Substitutions in an antibody Fv modelled against Lipomyces acylphosphatase

The Fv covers a surface of Lipomyces acylphosphatase formed by a helix, the loop that follows it, a serine-rich loop and the edge of the N-terminus. All structures here are computer models, so every effect on binding is a prediction, not a measurement.

Target sequence: MDPLRRIAFEVQGRVQGVGFRRFVERKALSIGDMSGWVLNAKNGAVKGEAQGAADDLERLIEALKSGPFSSRVDKVDYNFIHVISSETGFVIRPGRW

Starting Fv: VH: QVQLQQSGPELVKPGASVKISCKASGYTFTYYYINWVKQRPGQGLEWIGRILPGNGETNYSEKFKGKATLTADKSSSTAYMHLSSLTSVDSAVYFCARPRGALVIGIALHYWGQGTSVTVSS VL: DILLTQSPAILSVSPGERVSLSCRASQSVSSYLHWYQQRTNGSPRPLIKYIEFSVSGIPSRFSGSGSGTDFTLNINSVESEDIADYFCQQTYGGPYTFGAGTKLELK

Predicted complex (target, then binder):
């Protein structure tokens, strides 16, 4: 089985107000029942965390690089972080201001 | 291949207890919640609770607190549900089930055991 | 508890017909609404997760739709192997509840 991993990610570009958070939520759920969260950050980025099988996370990262139709993705940064338990699905969180 | 193999049918008297087993294979037992679900004839499905075998974490539906106790034995990759003080309303088929995702809750149950019939007779 | 109401309770159809099974929640369940099939003497199996996402290996004739409190499972051309009970489940709030089911049978 693929090892379980968790990432923190940040997507820069024209990525707010274009349906990006919903796009990420739908991809995470459809790819592999992944858990995590996504929000709009103060700096104009979309950021979040995702947890799942390593192969599923690779597919999610590739999806982040594309984004939804109306977006322009300039950069995707991510790093591995500790896995957690008892997380409820994948959710859109309120933005941080 | 993920499999959940449950223990066989139980015929018991009112007031007795029963312990149902759910032997897991084909995956890392400690990383996935085992959920338990009750099905009475003509009734829908009822979620009883879940256990994370890796650390023993449990969560129960309020309706089943005091009725069901969930445990897991990591060495045998087997989850257990103990049902106490049985009455006729406890007659049902009981399933163990596992989500697809590791360490995550609040998602659909993907892999199901074959069910264990419990009959409480006078 | 979040109540899920399924209708109809029993649906009799001919092979090839399109059917729609309803599930209504007593409050919003966001995207956390799933559909299961259970054949006679069988265990439930998931068909559709998160309103609309097909589980791998499920025939394309099954689809899901809806939002908020109103959800539908569609079978666009019923086959004989589709004779079963169908349940919706919400996993938005504990306890996770199921509908009472719709029994699909052939005329």
């Amino acid at each position: 089985m693929d090892p379980l991993r968790r990432i923190a990610f940040e997507v820069q570009g024209r990525v707010q107000g274009v349906g990006f958070r919903r796009f990420v939520e739908r991809k995470a759920l459809s790819i592999g029942d992944m858990s995590g969260w996504v929000l709009n950050a103060k700096n104009g980025a979309v950021k979040g965390e995702a947890q799942g099988a390593a192969d599923d996370l690779e597919r999610l990262i590739e999806a982040l690089k594309s984004g939804p139709f109306s977006s322009r993705v300039d950069k995707v940064d991510y790093n591995f972080i500790h896995v957690i338990s008892s997380e409820t699905g994948f959710v859109i969180r309120p933005g941080r201001w | 291949q993920v499999q959940l193999q449950q223990s066989g049918p139980e015929l018991v008297k009112p007031g007795a207890s029963v312990k149902i087993s759910c032997k897991a294979s084909g995956y890392t037992f400690t990383y996935y919640y085992i959920n338990w679900v009750k099905q009475r004839p003509g009734q829908g499905l009822e979620w009883i609770g879940r256990i994370l075998p890796g650390n023993g974490e449990t969560n129960y539906s309020e309706k089943f607190k005091g009725k069901a106790t969930l445990t897991a034995d990591k060495s045998s990759s087997t989850a257990y549900m103990h049902l106490s003080s049985l009455t006729s309303v406890d007659s049902a088929v009981y399933f163990c089930a596992r989500p697809r995702g590791a360490l995550v809750i609040g998602i659909a149950l993907h892999y199901w055991g074959q069910g264990t019939s419990v009959t409480v007779s006078s | 508890d979040i109540l899920l109401t399924q209708s109809p309770a029993i649906l009799s159809v001919s092979p090839g017909e399109r059917v729609s099974l309803s599930c209504r929640a007593s409050q919003s369940v966001s995207s956390y609404l799933h559909w299961y099939q259970q054949r006679t003497n069988g265990s439930p199996r998931p068909l559709i997760k998160y309103i609309e996402f097909s589980v791998s290996g499920i025939p394309s004739r099954f689809s899901g739709s809806g939002s908020g409190t109103d959800f539908t499972l569609n079978i666009n051309s019923v086959e004989s192997e589709d004779i079963a009970d169908y349940f919706c489940q919400q996993t938005y709030g504990g306890p996770y509840t199921f509908g009472a089911g719709t029994k699909l049978e052939l005329k």

Numbering is sequential along each chain. Antibody residues are marked VH or VL, and unmarked residues belong to the target. Each candidate is built from and compared with the incumbent, the best design so far, which is initially the starting Fv.

Candidate 1 combines VH Arg100Gln, VH Ile107Asp, VL Tyr50Phe and VL Phe53Leu, and is predicted to diminish binding sharply. No reliable pose emerges. The substitutions remove the charge that CDR-H3 pairs with Asp56, the CDR-L2 hydroxyl available to Asp33 and the ring lying against Arg26 and Ser30. They also put an acid where VH Ile107 meets Asp33, plausibly causing repulsion.

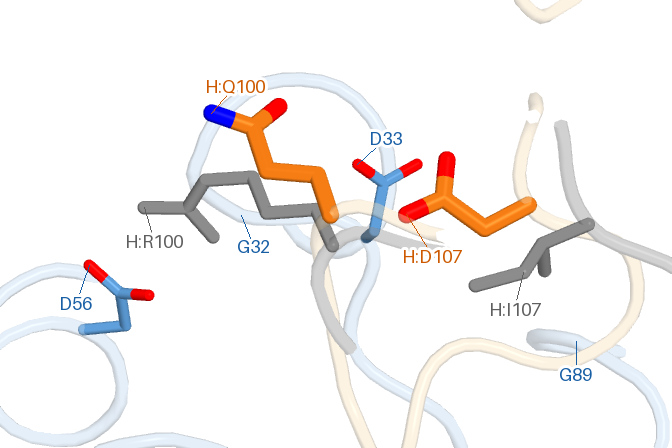
VH Arg100Gln and Ile107Asp are overlaid near Gly32, Asp33 and Asp56, with old side chains gray, new ones orange and target residues blue. In every panel, a dashed line is a polar contact in that particular model; the discussion ignores those that don't recur across predictions.

Candidate 2, with VH Arg50Lys and VH Ile105Gly, comes out ahead in the prediction and becomes the incumbent. VH position 50, in CDR-H2, makes no lasting contact either way. VH Gly105 gives up the isoleucine's packing on Ser86 and Thr88 and its backbone bond to Gly89, but keeps that to Glu87. Hydrogen bonds from VH Tyr33 and VH Leu103 to Ser86 disappear, while VH Val104 and the VH Gly106 backbone engage Thr88. Glycine may let CDR-H3 settle differently against this loop.

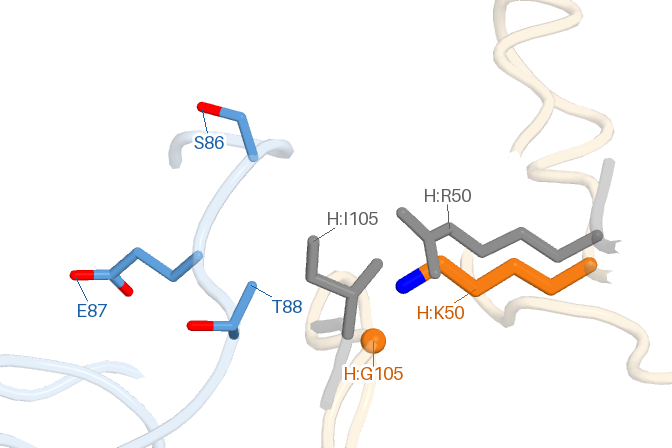
VH Ile105Gly and Arg50Lys are shown with Ser86, Glu87 and Thr88.

Candidate 3 carries VH Tyr31Ser and VH Ala102Arg, and predicted affinity is essentially unchanged. The CDR-H1 tyrosine only grazes Leu4, so serine has little to lose. The arginine keeps the packing on Leu4 and hydrogen-bonds to the Asp2 backbone, but the VH Arg100 salt bridge to Asp56 is lost, perhaps cancelling the gain. The incumbent stays.

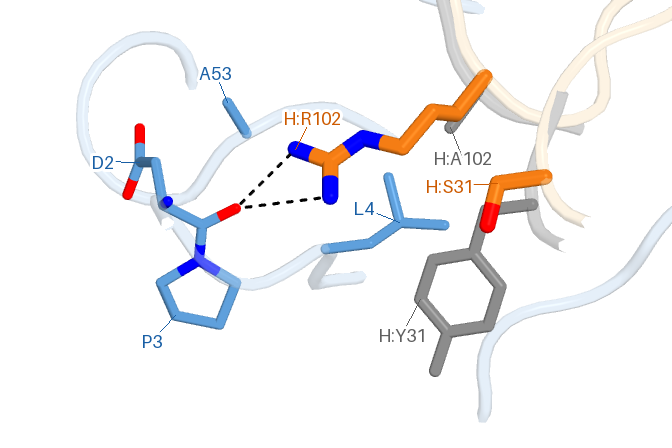
VH Ala102Arg and Tyr31Ser appear with Asp2, Pro3 and Leu4.

In candidate 4, VH Ala102Thr and VH Leu103Ala, the modelled interface deteriorates greatly. Threonine adds hydrogen bonds to Ser35 and Gln51, but alanine cannot reproduce the leucine's packing on Leu4 and Ser85. The pose shifts, and VL Tyr32 loses Gly89 and Phe90. The new polar contacts seem a poor trade for hydrophobic bulk.

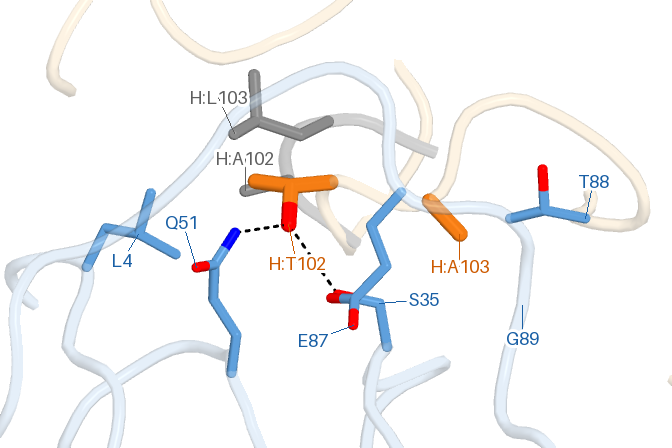
VH Leu103Ala and Ala102Thr are shown near Leu4, Ser35 and Gln51, with the old binder laid onto the new pose.

Candidate 5 brings together VH Tyr31Ser, VH Arg100Tyr, VL Lys49Pro and VL Tyr50Asn, and falls far behind in the prediction. The model cannot place it with confidence. It removes the side chains that form salt bridges to Asp56 and Asp33, along with a ring that packs on Leu29. Proline may also distort the framework just before CDR-L2.

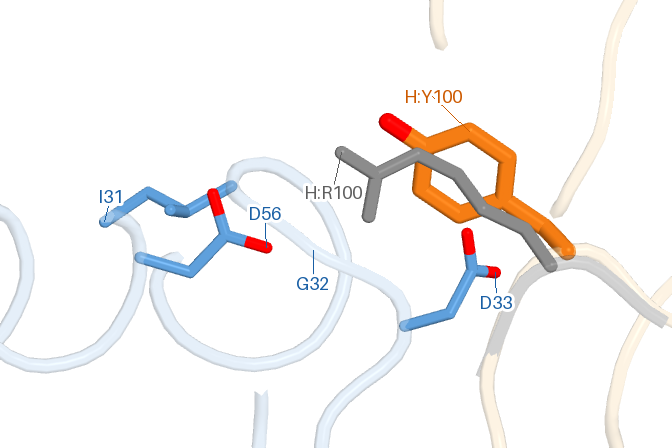
VH Arg100Tyr is overlaid near Gly32, Asp33 and Asp56.

With VH Tyr33Trp and VL Ser31Gly, candidate 6 is predicted to diminish binding. Tryptophan, like tyrosine, only brushes Ser86, while glycine forfeits the CDR-L1 hydrogen bond to Arg26, a possible cause. A backbone bond from CDR-H3 to Thr88 also gives way to one with Gly89.

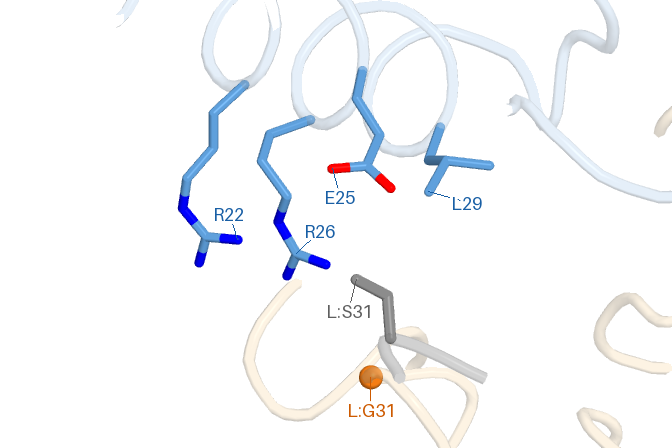
VL Ser31Gly is shown beside Glu25, Arg26 and Leu29.

Candidate 7 pairs VH Tyr33Phe with VL Tyr32Val, and predicted affinity decreases steeply. No dependable pose is found. The VH tyrosine contributes little contact, whereas the VL tyrosine packs on Leu29 and Gly89 and hydrogen-bonds to the Phe90 backbone. Valine is short and nonpolar, making it the likelier culprit.

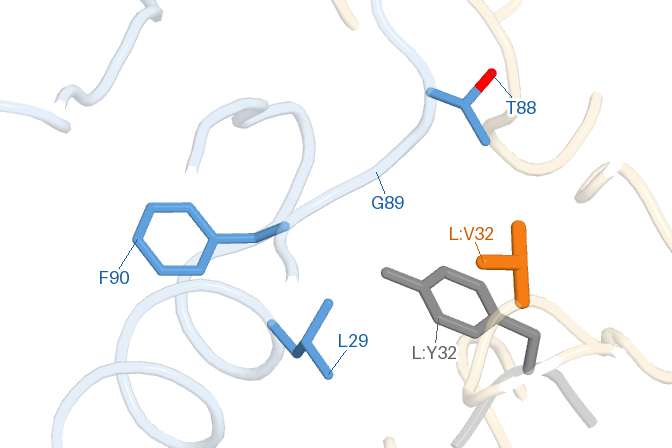
VL Tyr32Val is shown with Leu29, Gly89 and Phe90.

Candidate 8 introduces VH Ala102Arg, VH Ala108Pro, VL Ser31Lys and VL Tyr50Thr, and is predicted to boost binding, making it the incumbent. The pose shifts. VL Lys31 trades the Arg26 hydrogen bond for a salt bridge to Glu25 and packing on Leu29. VL Thr50 keeps Leu29 but releases Arg26 and Asp33. VH Arg100 now pairs with Asp33, and VH Leu103 moves there from Leu4 and Ser85. VH Arg102 and VH Pro108 touch the target only lightly. The gain may reflect this rearrangement, and no single substitution can be credited.

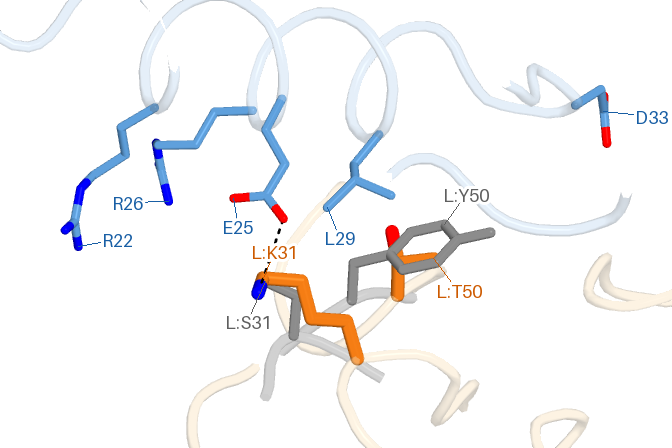
VL Ser31Lys and Tyr50Thr appear with Glu25, Arg26, Leu29 and Asp33.

In candidate 9, VH Leu52Phe and VL Thr50Tyr, the modelled interface improves, and both substitutions are carried forward. VH position 52 makes no persistent contact before or after. The restored tyrosine packs on Leu29, as threonine does, and VL Lys31 loses its salt bridge to Glu25. A ring might cover the leucine better, but the contacts do not explain the gain.

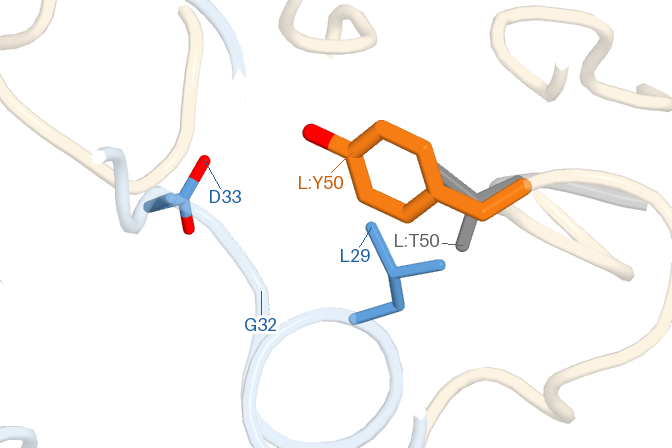
VL Thr50Tyr is shown near Leu29, Gly32 and Asp33.

Candidate 10, with VH Gly101Asn and VL Tyr32Thr, comes out far behind in the prediction. Asparagine turns a glancing contact with Asp33 into a hydrogen bond to its backbone, and VL Lys31 and VL Lys49 regain salt bridges. However, threonine loses the tyrosine's packing on Gly89, and VH Leu103 leaves Asp33, Met34 and Ser35 for Leu4. Again, added polar contacts do not appear to repay lost packing.

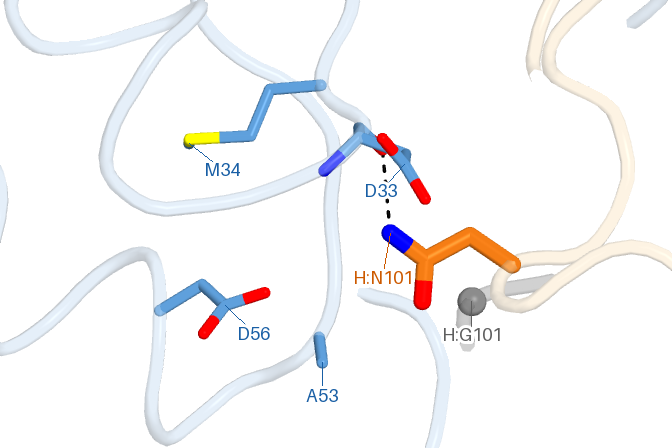
VH Gly101Asn is shown with Asp33, Met34 and Asp56.

Candidate 11 carries VH Arg100Lys and VL Lys49Phe, and predicted affinity decreases greatly. Despite keeping the charge, VH Lys100 holds neither Asp33 nor Asp56; arginine's broader guanidinium group may be better at spanning both. VL Phe49 rests on Gly32 but cannot donate the lysine's hydrogen bonds to the Ser30 and Ile31 backbone at the end of the helix.

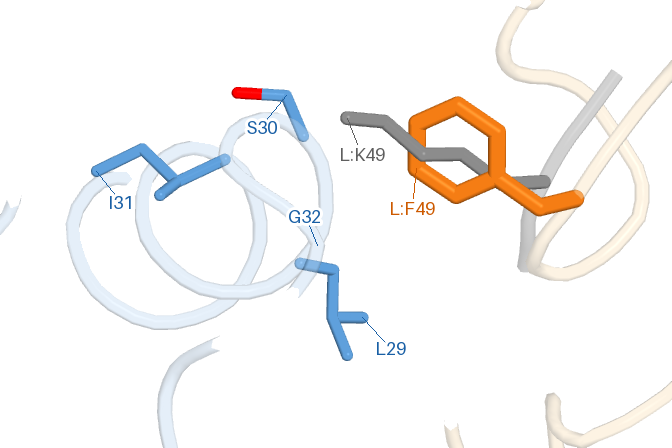
VL Lys49Phe appears beside Ser30, Ile31 and Gly32.

For candidate 12, which has VH Arg100Lys, VH Arg102Asn, VH Leu103Met and VL Phe53Tyr, the modelled interface deteriorates severely. Here lysine retains Asp56 but loses Asp33. In a shifted pose, asparagine gains Leu4 and Gln51, while methionine leaves Met34 and Ser35 for Leu29, Thr88 and Gly89. VL Tyr53 and VL Lys31 lose Leu29, and VL Tyr32 loses Gly89, suggesting a weaker VL grip.

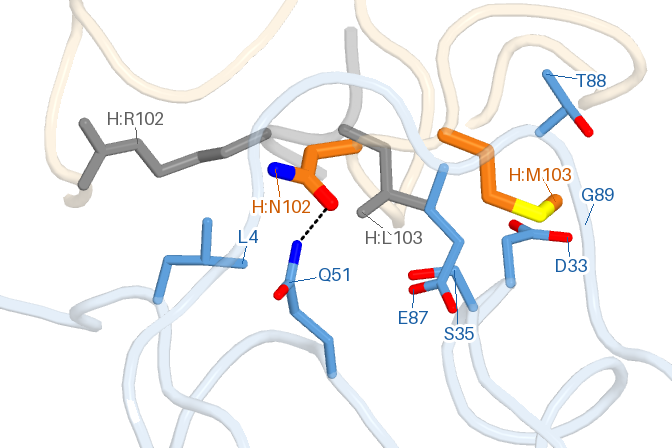
VH Leu103Met and Arg102Asn are shown among Leu4, Asp33, Gln51 and Thr88.

Candidate 13, VH Val104Arg with VH Gly105Tyr, is predicted to diminish binding drastically. Its pose is uncertain. In the incumbent, valine packs on Ser86 and glycine skims Thr88, so much larger side chains may crowd the target loop.

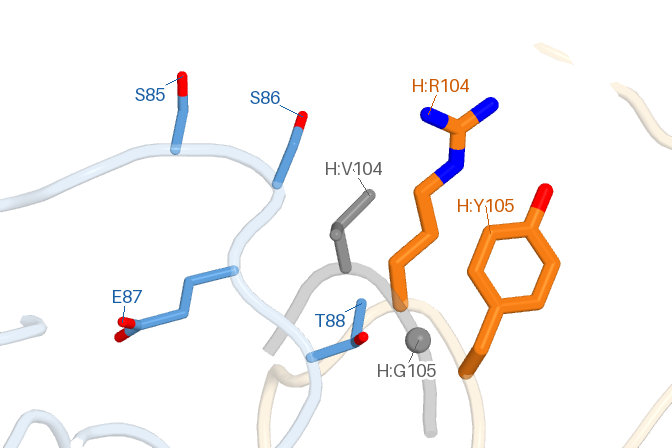
VH Val104Arg and Gly105Tyr are shown along Ser85 to Thr88.

With VH Arg102Thr and VL Gly93Asp, candidate 14 lands far behind in the prediction. No credible pose results. The arginine only brushes Asp2, Pro3 and Leu4, and the CDR-L3 glycine has no stable contact, so contacts offer little explanation. Added negative charge or altered loop shape could be responsible.

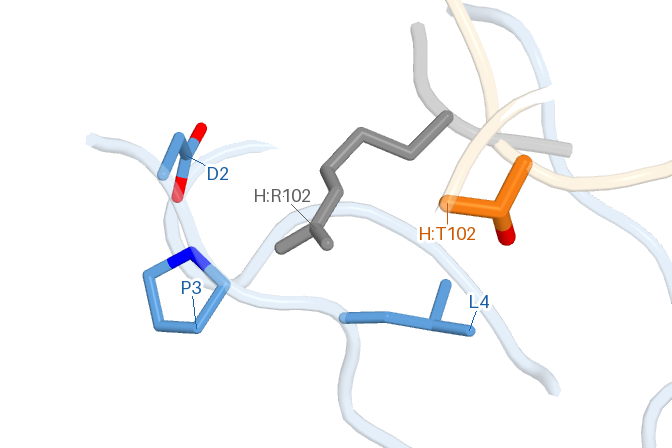
VH Arg102Thr is shown with Asp2, Pro3 and Leu4.

Candidate 15 combines VH Gly105Ser and VL Tyr50Glu, and predicted affinity decreases sharply. The model settles on no convincing pose. Glutamate replaces a ring on Leu29 with an acid near Asp33, a likely mismatch, while serine may restrict CDR-H3 beside Thr88.

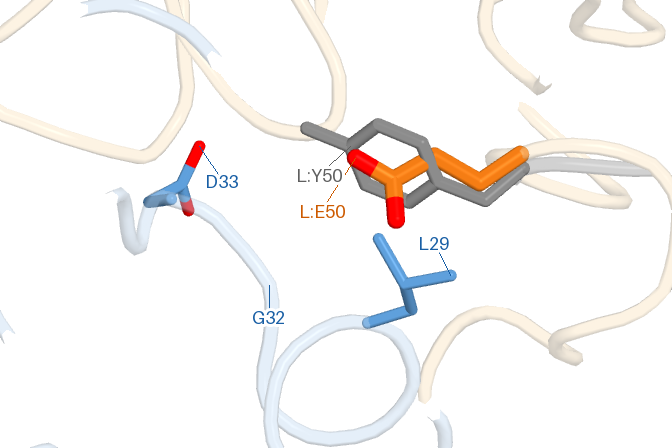
VL Tyr50Glu is overlaid near Leu29, Gly32 and Asp33.

Candidate 16, carrying VH Arg100His and VL Glu52Tyr, is predicted to diminish binding greatly. Its placement is unreliable. Short, mostly neutral histidine is unlikely to bridge Asp33 and Asp56, and tyrosine cannot replace the glutamate's salt bridge to Arg26.

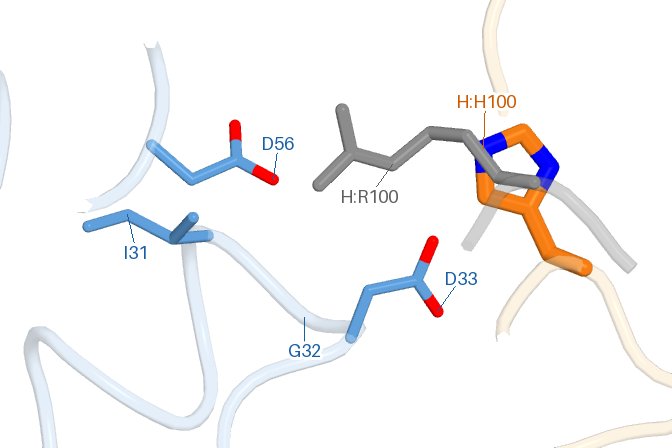
VH Arg100His appears with Gly32, Asp33 and Asp56.

Candidate 9 is therefore the best design, with a confidently modelled interface and a large predicted gain over the start. It carries VH Arg50Lys, Leu52Phe, Ala102Arg, Ile105Gly and Ala108Pro, plus VL Ser31Lys.

Its sequence: VH: QVQLQQSGPELVKPGASVKISCKASGYTFTYYYINWVKQRPGQGLEWIGKIFPGNGETNYSEKFKGKATLTADKSSSTAYMHLSSLTSVDSAVYFCARPRGRLVGGIPLHYWGQGTSVTVSS VL: DILLTQSPAILSVSPGERVSLSCRASQSVSKYLHWYQQRTNGSPRPLIKYIEFSVSGIPSRFSGSGSGTDFTLNINSVESEDIADYFCQQTYGGPYTFGAGTKLELK

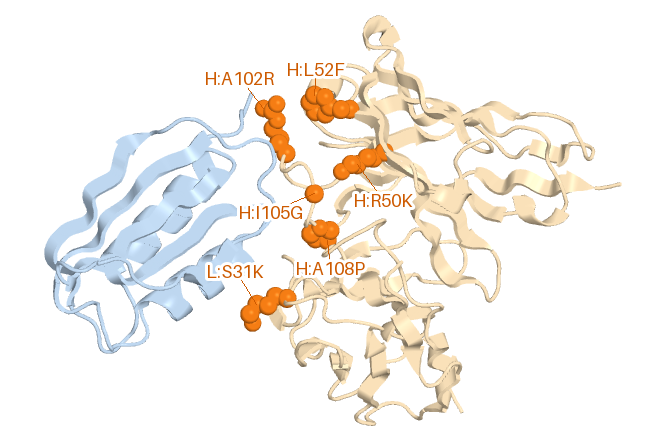
The whole complex is shown with the target pale blue, the binder pale orange and side chains that differ from the start as orange spheres.

Because substitutions come in groups, the preferences of single positions remain inferences. At the acidic patch, the predictions favor VH Arg100 spanning Asp33 and Asp56, with hydrophobic VH Leu103 on Asp33 to Ser35 and VH Ile107 on Asp33. On the helix, they favor VL Lys31 and the rings of VL Tyr50 and VL Phe53 around Leu29, an acid at VL Glu52 opposite Arg26, and VL Lys49 donating hydrogen bonds to the backbone. Along Ser86 to Gly89, they favor compact VH Val104 and VH Gly105, with aromatic VL Tyr32 on Gly89. They disfavor acids near Asp33, bulky residues against the serine-rich loop, shrinking VH Leu103 or VL Tyr32, and replacing VH Arg100, even with lysine.